A lysine on a strand of the target stands out in a largely hydrophobic site, offering both a positive charge and a long hydrocarbon stem. The target is liver-type fatty acid-binding protein from Takifugu rubripes, and the binder is a 72-residue minibinder with three helices. All structures and binding changes here are computed, not measured in the lab.

Target sequence: MSFSGKYQQVSQENFEPFMKAIGLPDEVIQQVKELKSTSEIEQNGNDFKITITTGPKVTVNKFTIGKETEMDTITGEKIKTVFHLDGNKLKVSLKGIESVTELADPNTITMTLGDVVYKTTSKRM

Starting binder: GLEELMRRFLRELVDLILELEREGKSEKEVYRILEEFLERFMDRHGVSEEDRRIMRREMRRFLFYFYYFIFQ

Predicted starting complex, target first:
């Protein structure tokens, strides 16, 4: 099954509580809460390329399921992680944040940090 | 206090981030500009060397989460 496609974020749950939990000030949260993402998923077997556009920024992530991926951060720190695919659920952990993307239409991303859970929903364009 | 000063800085920092990203600068160039912006901010406010170390650490932490959650 191929999950390739373009998706538009249509809703989110717990944005403000989650952003507060990671330390964003209220003023910053208000500045960015209306930014919505589009994503393009290109899948070839276990190889993924996911392109996300949010406001002015375009971010590209390339990885292979089960293989160590080194991700560069804005600060120059390099983070190693492994992406897992369980059925249609794409899973990864970064710096204590557990992310589960349900690869479907609608597409959902659930991010968990401790007891705080953030969820976005996107629909195929 | 240092917390209030940091909140004021972060508010200005986000405005700058959004402007630089509209200009299409690379992340490496953006980070260099943000570092310089923090140094000028701390100079203007007479920030102690101990507090400067804290603010630099907090900016790096903030940037990781901001870029990961806002732009991902």
């Amino acid at each position: 099954m191929s999950f390739s496609g373009k998706y538009q974020q249509v809703s989110q749950e717990n944005f403000e509580p989650f952003m507060k939990a990671i330390g964003l000030p209220d003023e910053v949260i208000q500045q960015v809460k209306e930014l919505k993402s589009t994503s393009e998923i290109e899948q070839n077997g276990n190889d993924f390329k996911i392109t996300i556009t949010t406001g002015p920024k375009v971010t590209v992530n390339k990885f292979t399921i089960g293989k160590e991926t080194e991700m560069d951060t804005i600060t120059g720190e390099k983070i190693k992680t492994v992406f897992h695919l369980d059925g249609n659920k794409l899973k990864v952990s970064l710096k204590g944040i557990e992310s589960v993307t349900e690869l479907a239409d609608p597409n959902t991303i659930t991010m968990t940090l401790g007891d705080v859970v953030y969820k976005t929903t996107s629909k195929r364009m | 206090g240092l917390e209030e000063l940091m909140r004021r800085f972060l508010r200005e920092l986000v405005d700058l981030i959004l402007e630089l990203e509209r200009e299409g600068k690379s992340e490496k160039e953006v980070y260099r500009i943000l570092e310089e912006f923090l140094e000028r901010f701390m100079d203007r406010h007479g920030v102690s060397e101990e507090d400067r170390r804290i603010m630099r650490r907090e900016m790096r932490r903030f940037l990781f989460y901001f870029y990961y959650f806002i732009f991902q």

Each variant makes swaps in the best binder so far, called the template, and is compared with it.

Q: What comes of swapping leucine 10 to proline, phenylalanine 62 to methionine, tyrosine 67 to threonine and phenylalanine 71 to serine?

A: Predicted binding is far weaker, so the template stays. Binder positions 67 and 71 lose the rings that lay against target Lys57, and position 10 leaves target Pro25. Proline may also strain the first helix, but no single swap can be blamed.

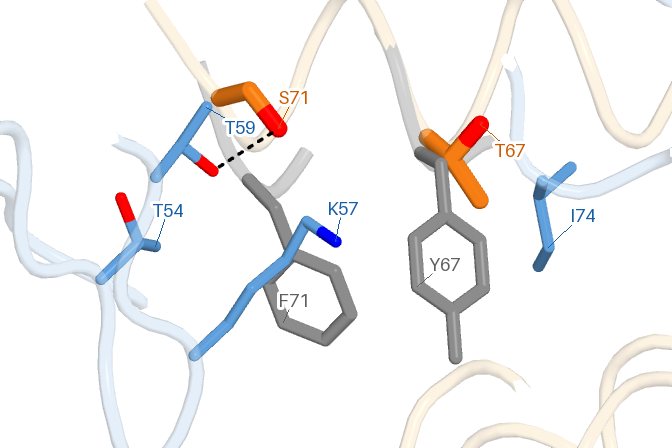
Phenylalanine 71 to serine and tyrosine 67 to threonine near target Lys57 and Ile74, with old side chains gray, new ones orange and target residues blue. Throughout, dashed lines are the polar contacts of just the one model drawn; some don't hold up in repeat predictions, and the text doesn't count them.

Q: What about tyrosine 68 to histidine, isoleucine 70 to valine and phenylalanine 71 to leucine?

A: Predicted binding is about the same, and none is kept. A hydrogen bond to target Ser99 goes, but the smaller side chains still reach target Leu94, Met19, Val32 and Lys57, which may suffice.

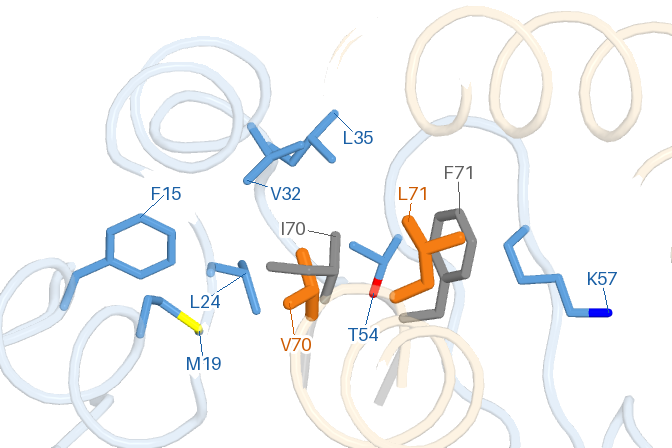
Isoleucine 70 to valine and phenylalanine 71 to leucine, near target Met19, Val32 and Lys57.

Q: How do glutamate 27 to threonine, arginine 61 to glutamine and phenylalanine 71 to lysine fare?

A: They bring a large predicted loss and are dropped. The binder shifts, losing its salt bridge from position 27 to target Lys57 and its hydrogen bond to the backbone of target Ile22. Removing an acid while adding a lysine near target Lys57 is plausibly unfavorable.

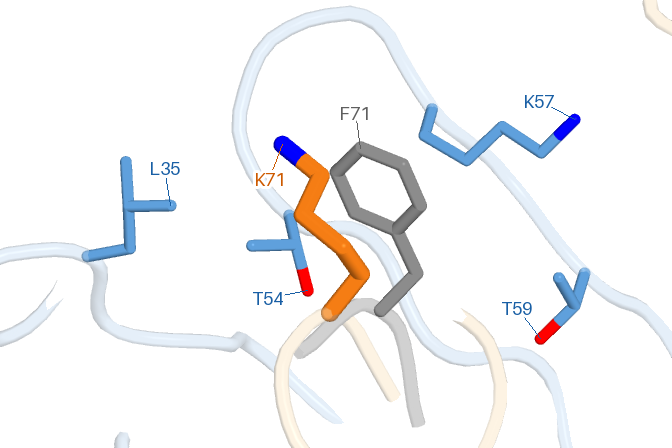
Phenylalanine 71 to lysine, near target Leu35, Thr54 and Lys57.

Q: What follows from tyrosine 31 to leucine, phenylalanine 69 to tyrosine and glutamine 72 to histidine?

A: The variant is predicted to bind worse and is set aside. Binder position 31 loses target Ile74, and position 72 its hydrogen bond to target Asn61. Binder Tyr69 brings a hydroxyl among target Phe18, Met19 and Ile97, another possible cost.

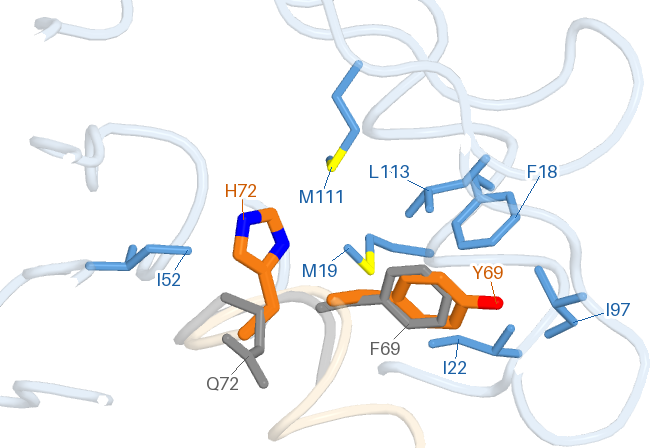
Phenylalanine 69 to tyrosine and glutamine 72 to histidine, near target Phe18, Ile52 and Met111.

Q: What does tyrosine 68 to phenylalanine do?

A: Predicted binding holds level, and the template stands. The ring stays against target Leu94 and Ile97 and adds target Met111, so the lost hydrogen bond to target Ser99 seems dispensable.

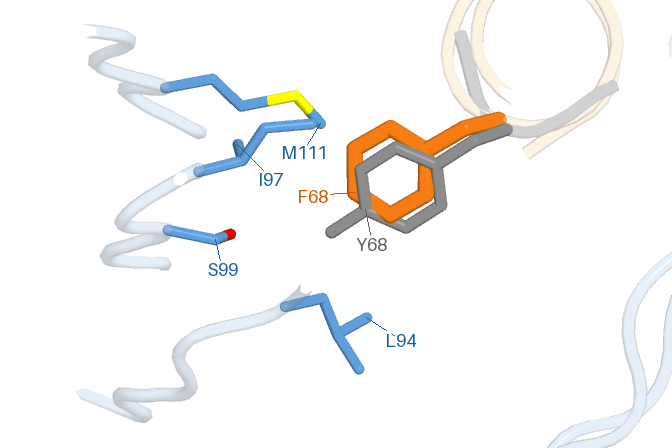
Tyrosine 68 to phenylalanine, near target Leu94, Ile97 and Ser99.

Q: And phenylalanine 71 to leucine by itself?

A: It is about as likely to bind, by the model, and is not kept. Leucine gives up target Thr54 and Thr59 but still rests on target Lys57, apparently enough in this template.

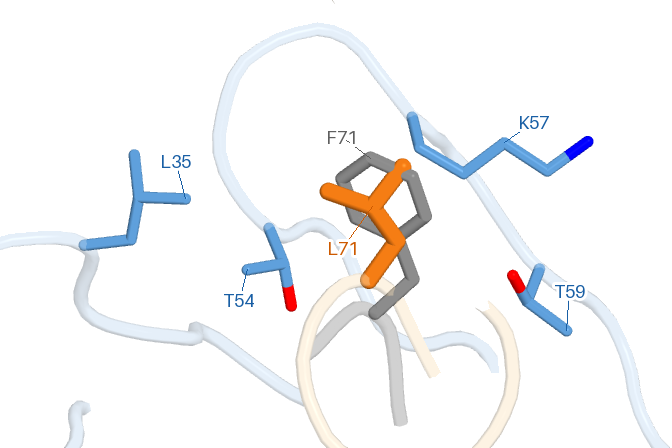
Phenylalanine 71 to leucine, near target Thr54, Lys57 and Thr59.

Q: What comes of arginine 61 to tryptophan?

A: A slight predicted gain makes this the template. Arginine hydrogen-bonds to the backbone of target Ile22, whereas tryptophan lies against that residue. A broad ring may suit this hydrophobic spot a little better.

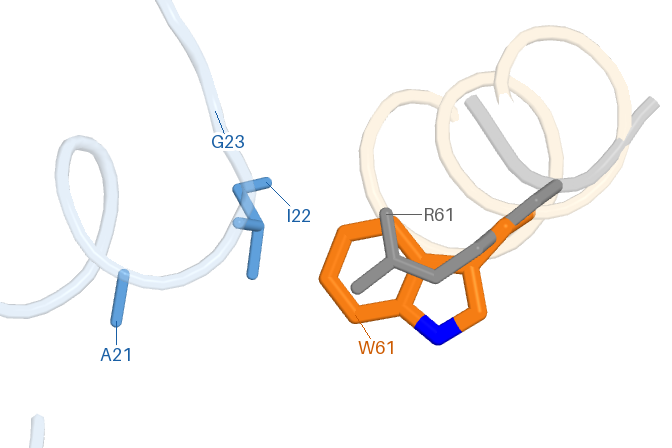
Arginine 61 to tryptophan, near target Ala21, Ile22 and Gly23.

Q: What about arginine 11 to valine, glutamate 12 to lysine and isoleucine 70 to valine?

A: Predicted binding is slightly stronger, and all three carry forward. Binder Val11 meets target Pro25, while binder Arg7 takes over the salt bridge to target Glu27. Binder Val70 loses target Phe15 but keeps target Met19 and Val32, and binder Lys12 makes no lasting contact. The source of the gain is unclear.

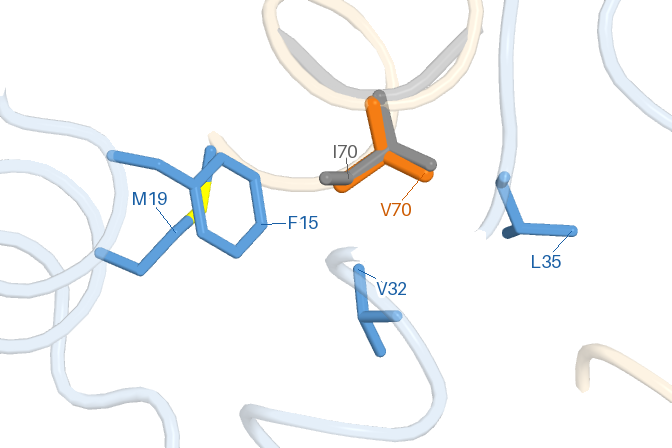
Isoleucine 70 to valine, near target Phe15, Met19 and Val32.

Q: How does phenylalanine 71 to leucine fare in this template?

A: It is predicted to bind worse, so phenylalanine stays. Leucine again touches target Lys57, but binder Val11, Leu18 and Glu21 each lose contact with a target neighbor. The effect of this swap seems to depend on the surrounding sequence.

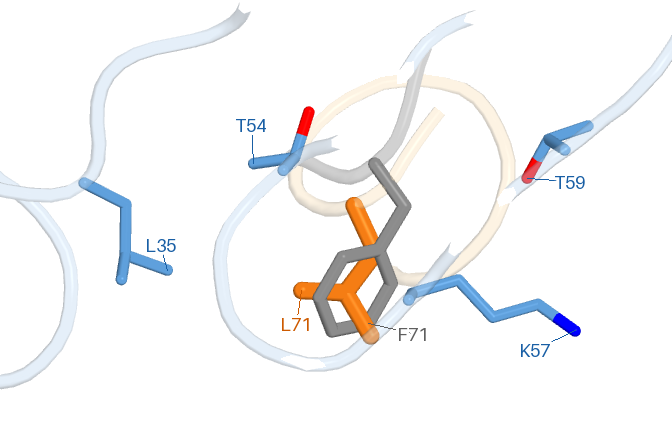
Phenylalanine 71 to leucine, near target Leu35, Thr54 and Lys57.

Q: What follows from tyrosine 31 to asparagine, phenylalanine 64 to tyrosine and tyrosine 65 to lysine?

A: Predicted binding hardly moves, and the template is unchanged. Binder Tyr64 keeps most of the old ring's neighbors, while binder Asn31 loses target Thr75. Binder Lys65 trades hydrophobic contacts for a hydrogen bond to the backbone of target Ile22, perhaps an even exchange.

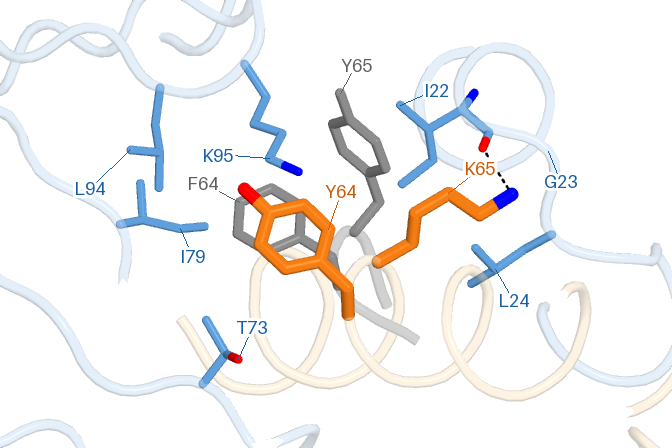
Phenylalanine 64 to tyrosine and tyrosine 65 to lysine, near target Ile22, Ile79 and Lys95.

Q: What does valine 11 to leucine do?

A: There is no clear predicted gain or loss, so valine remains. Leucine keeps target Glu27 and loses target Pro25, suggesting that either side chain serves here.

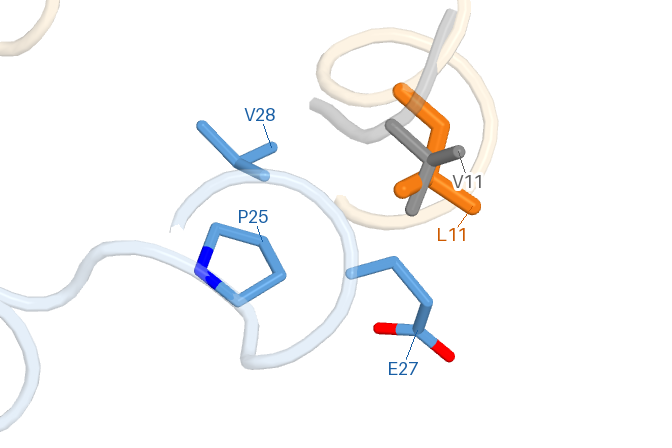
Valine 11 to leucine, near target Pro25 and Glu27.

Q: What about arginine 60 to histidine, phenylalanine 62 to glutamine, tyrosine 65 to tryptophan and phenylalanine 71 to methionine?

A: The variant is far less likely to bind, by the model, and is dropped. Binder His60 keeps target Thr75 and binder Trp65 keeps target Ile22, but binder Gln62 loses target Leu24, and binder Met71 loses target Thr54 and Thr59. Poorer cover of target Leu24 may contribute, though the swaps cannot be separated.

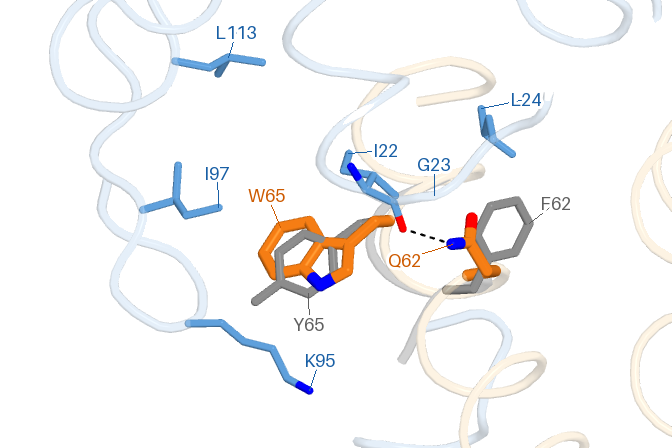
Tyrosine 65 to tryptophan and phenylalanine 62 to glutamine, near target Ile22, Leu24 and Ile97.

Q: How do valine 14 to threonine, glutamate 27 to aspartate, tyrosine 65 to lysine and phenylalanine 71 to leucine fare?

A: Predicted binding is stronger, and this becomes the template. Binder Thr14 adds target Gln31, binder Asp27 preserves the salt bridge to target Lys57, and binder Leu71 rests on that same lysine. Binder Lys65 hydrogen-bonds to the backbone of target Ile22 and lies along target Leu24, which may suit its charged tip and hydrocarbon stem. No swap earns the credit alone: binder Lys65 and Leu71 both appear in earlier variants without a gain.

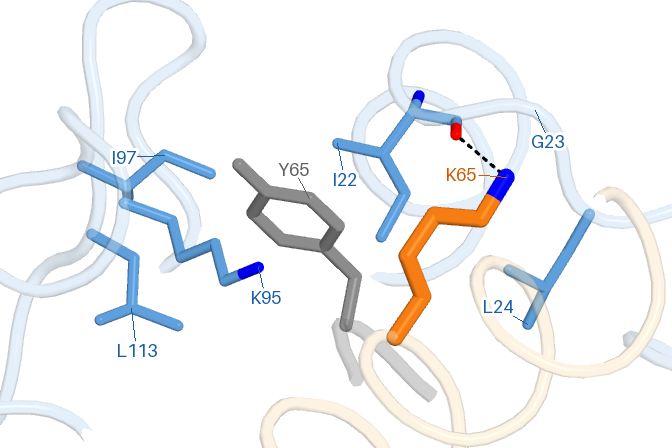
Tyrosine 65 to lysine, near target Ile22, Leu24 and Ile97.

Q: What comes of phenylalanine 69 to asparagine?

A: The result is a predicted loss, so phenylalanine stays. Asparagine still meets target Phe18, Met19 and Ile22 but no longer reaches target Ile97 and Leu113. It is probably too short and polar for this pocket.

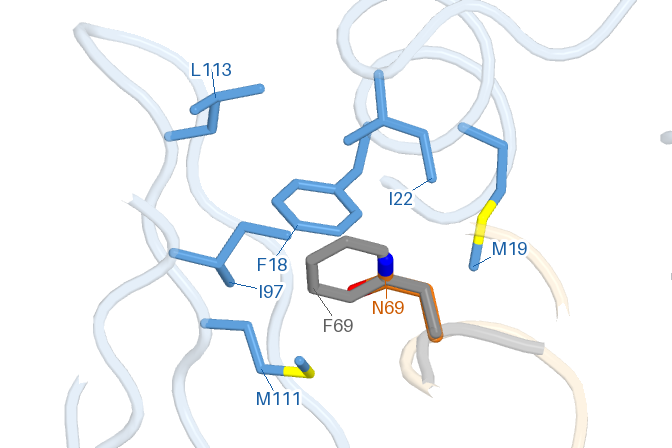
Phenylalanine 69 to asparagine, near target Phe18, Ile97 and Leu113.

Q: What about leucine 10 to histidine, valine 30 to serine, tyrosine 31 to alanine and tryptophan 61 to arginine?

A: Predicted binding is much the same, and none is adopted. Binder His10 keeps target Pro25, while binder Ser30 and Ala31 only graze target Ile74. Binder Trp61 merely brushes the target in this template, so there may be little to lose there.

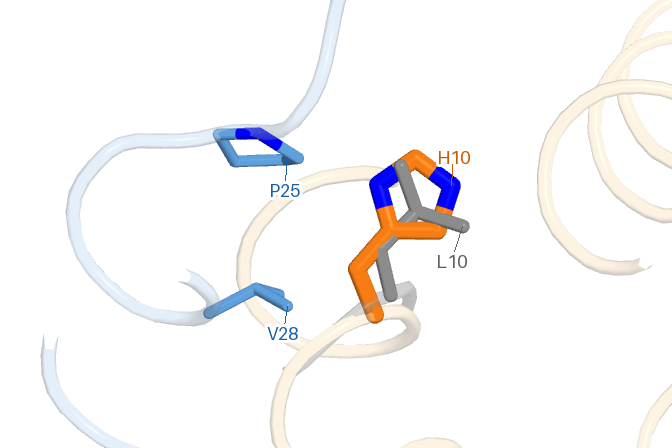
Leucine 10 to histidine, near target Pro25 and Val28.

Q: What follows from arginine 22 to phenylalanine, lysine 65 to tyrosine and tyrosine 68 to glutamine?

A: The variant is predicted to bind worse, and the template stands. Binder Phe22 keeps target Pro56, binder Tyr65 lacks the hydrogen bond to target Ile22, and binder Gln68 scarcely reaches target Leu94. Either of these losses could matter.

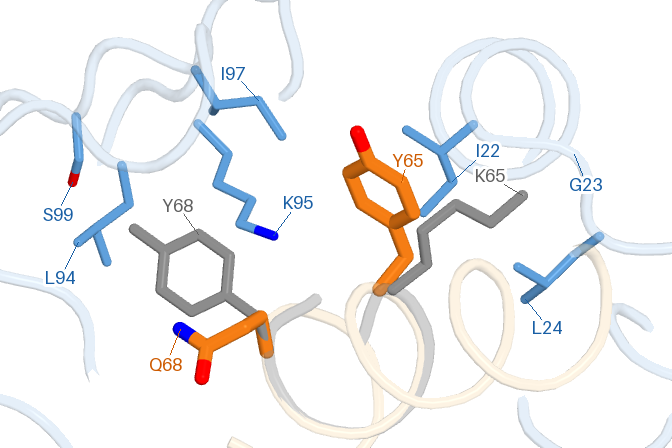
Lysine 65 to tyrosine and tyrosine 68 to glutamine, near target Ile22, Leu94 and Ile97.

The best binder overall carries Val11, Lys12, Thr14, Asp27, Trp61, Lys65, Val70 and Leu71, and is predicted to bind far better than the start.

Final binder: GLEELMRRFLVKLTDLILELEREGKSDKEVYRILEEFLERFMDRHGVSEEDRRIMRREMRWFLFKFYYFVLQ

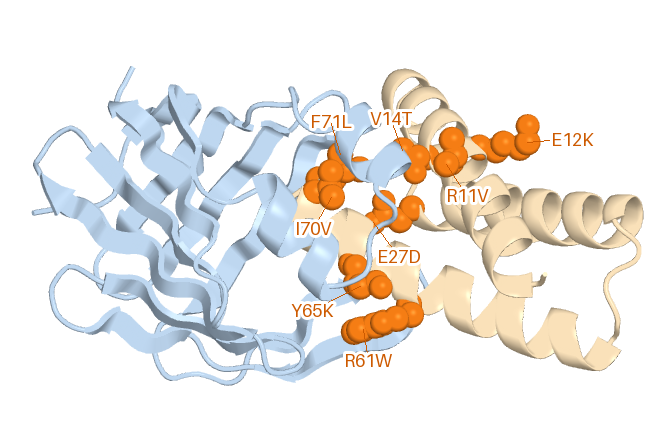
The final complex, with the target pale blue, the binder pale orange and side chains that differ from the start as orange spheres.

The predictions favor an interface built on the binder's third helix. They favor phenylalanine at binder position 69, spanning the pocket from target Phe18 to target Leu113, and a ring at 68, with or without a hydroxyl. Valine suffices at binder position 70, tryptophan at 61 helps slightly in one setting, and lysine at 65 fits beside target Ile22 in the best combination.

Around target Lys57, the favored binders have an acid at position 27, tyrosine at 67 and phenylalanine or, depending on context, leucine at 71. Binder positions 11, 30 and 31 look more forgiving. The predictions argue most directly against a small polar residue at binder position 69. Proline at 10, glutamine at 62, and serine, lysine or methionine at 71 also warrant caution, though each appears only alongside other swaps.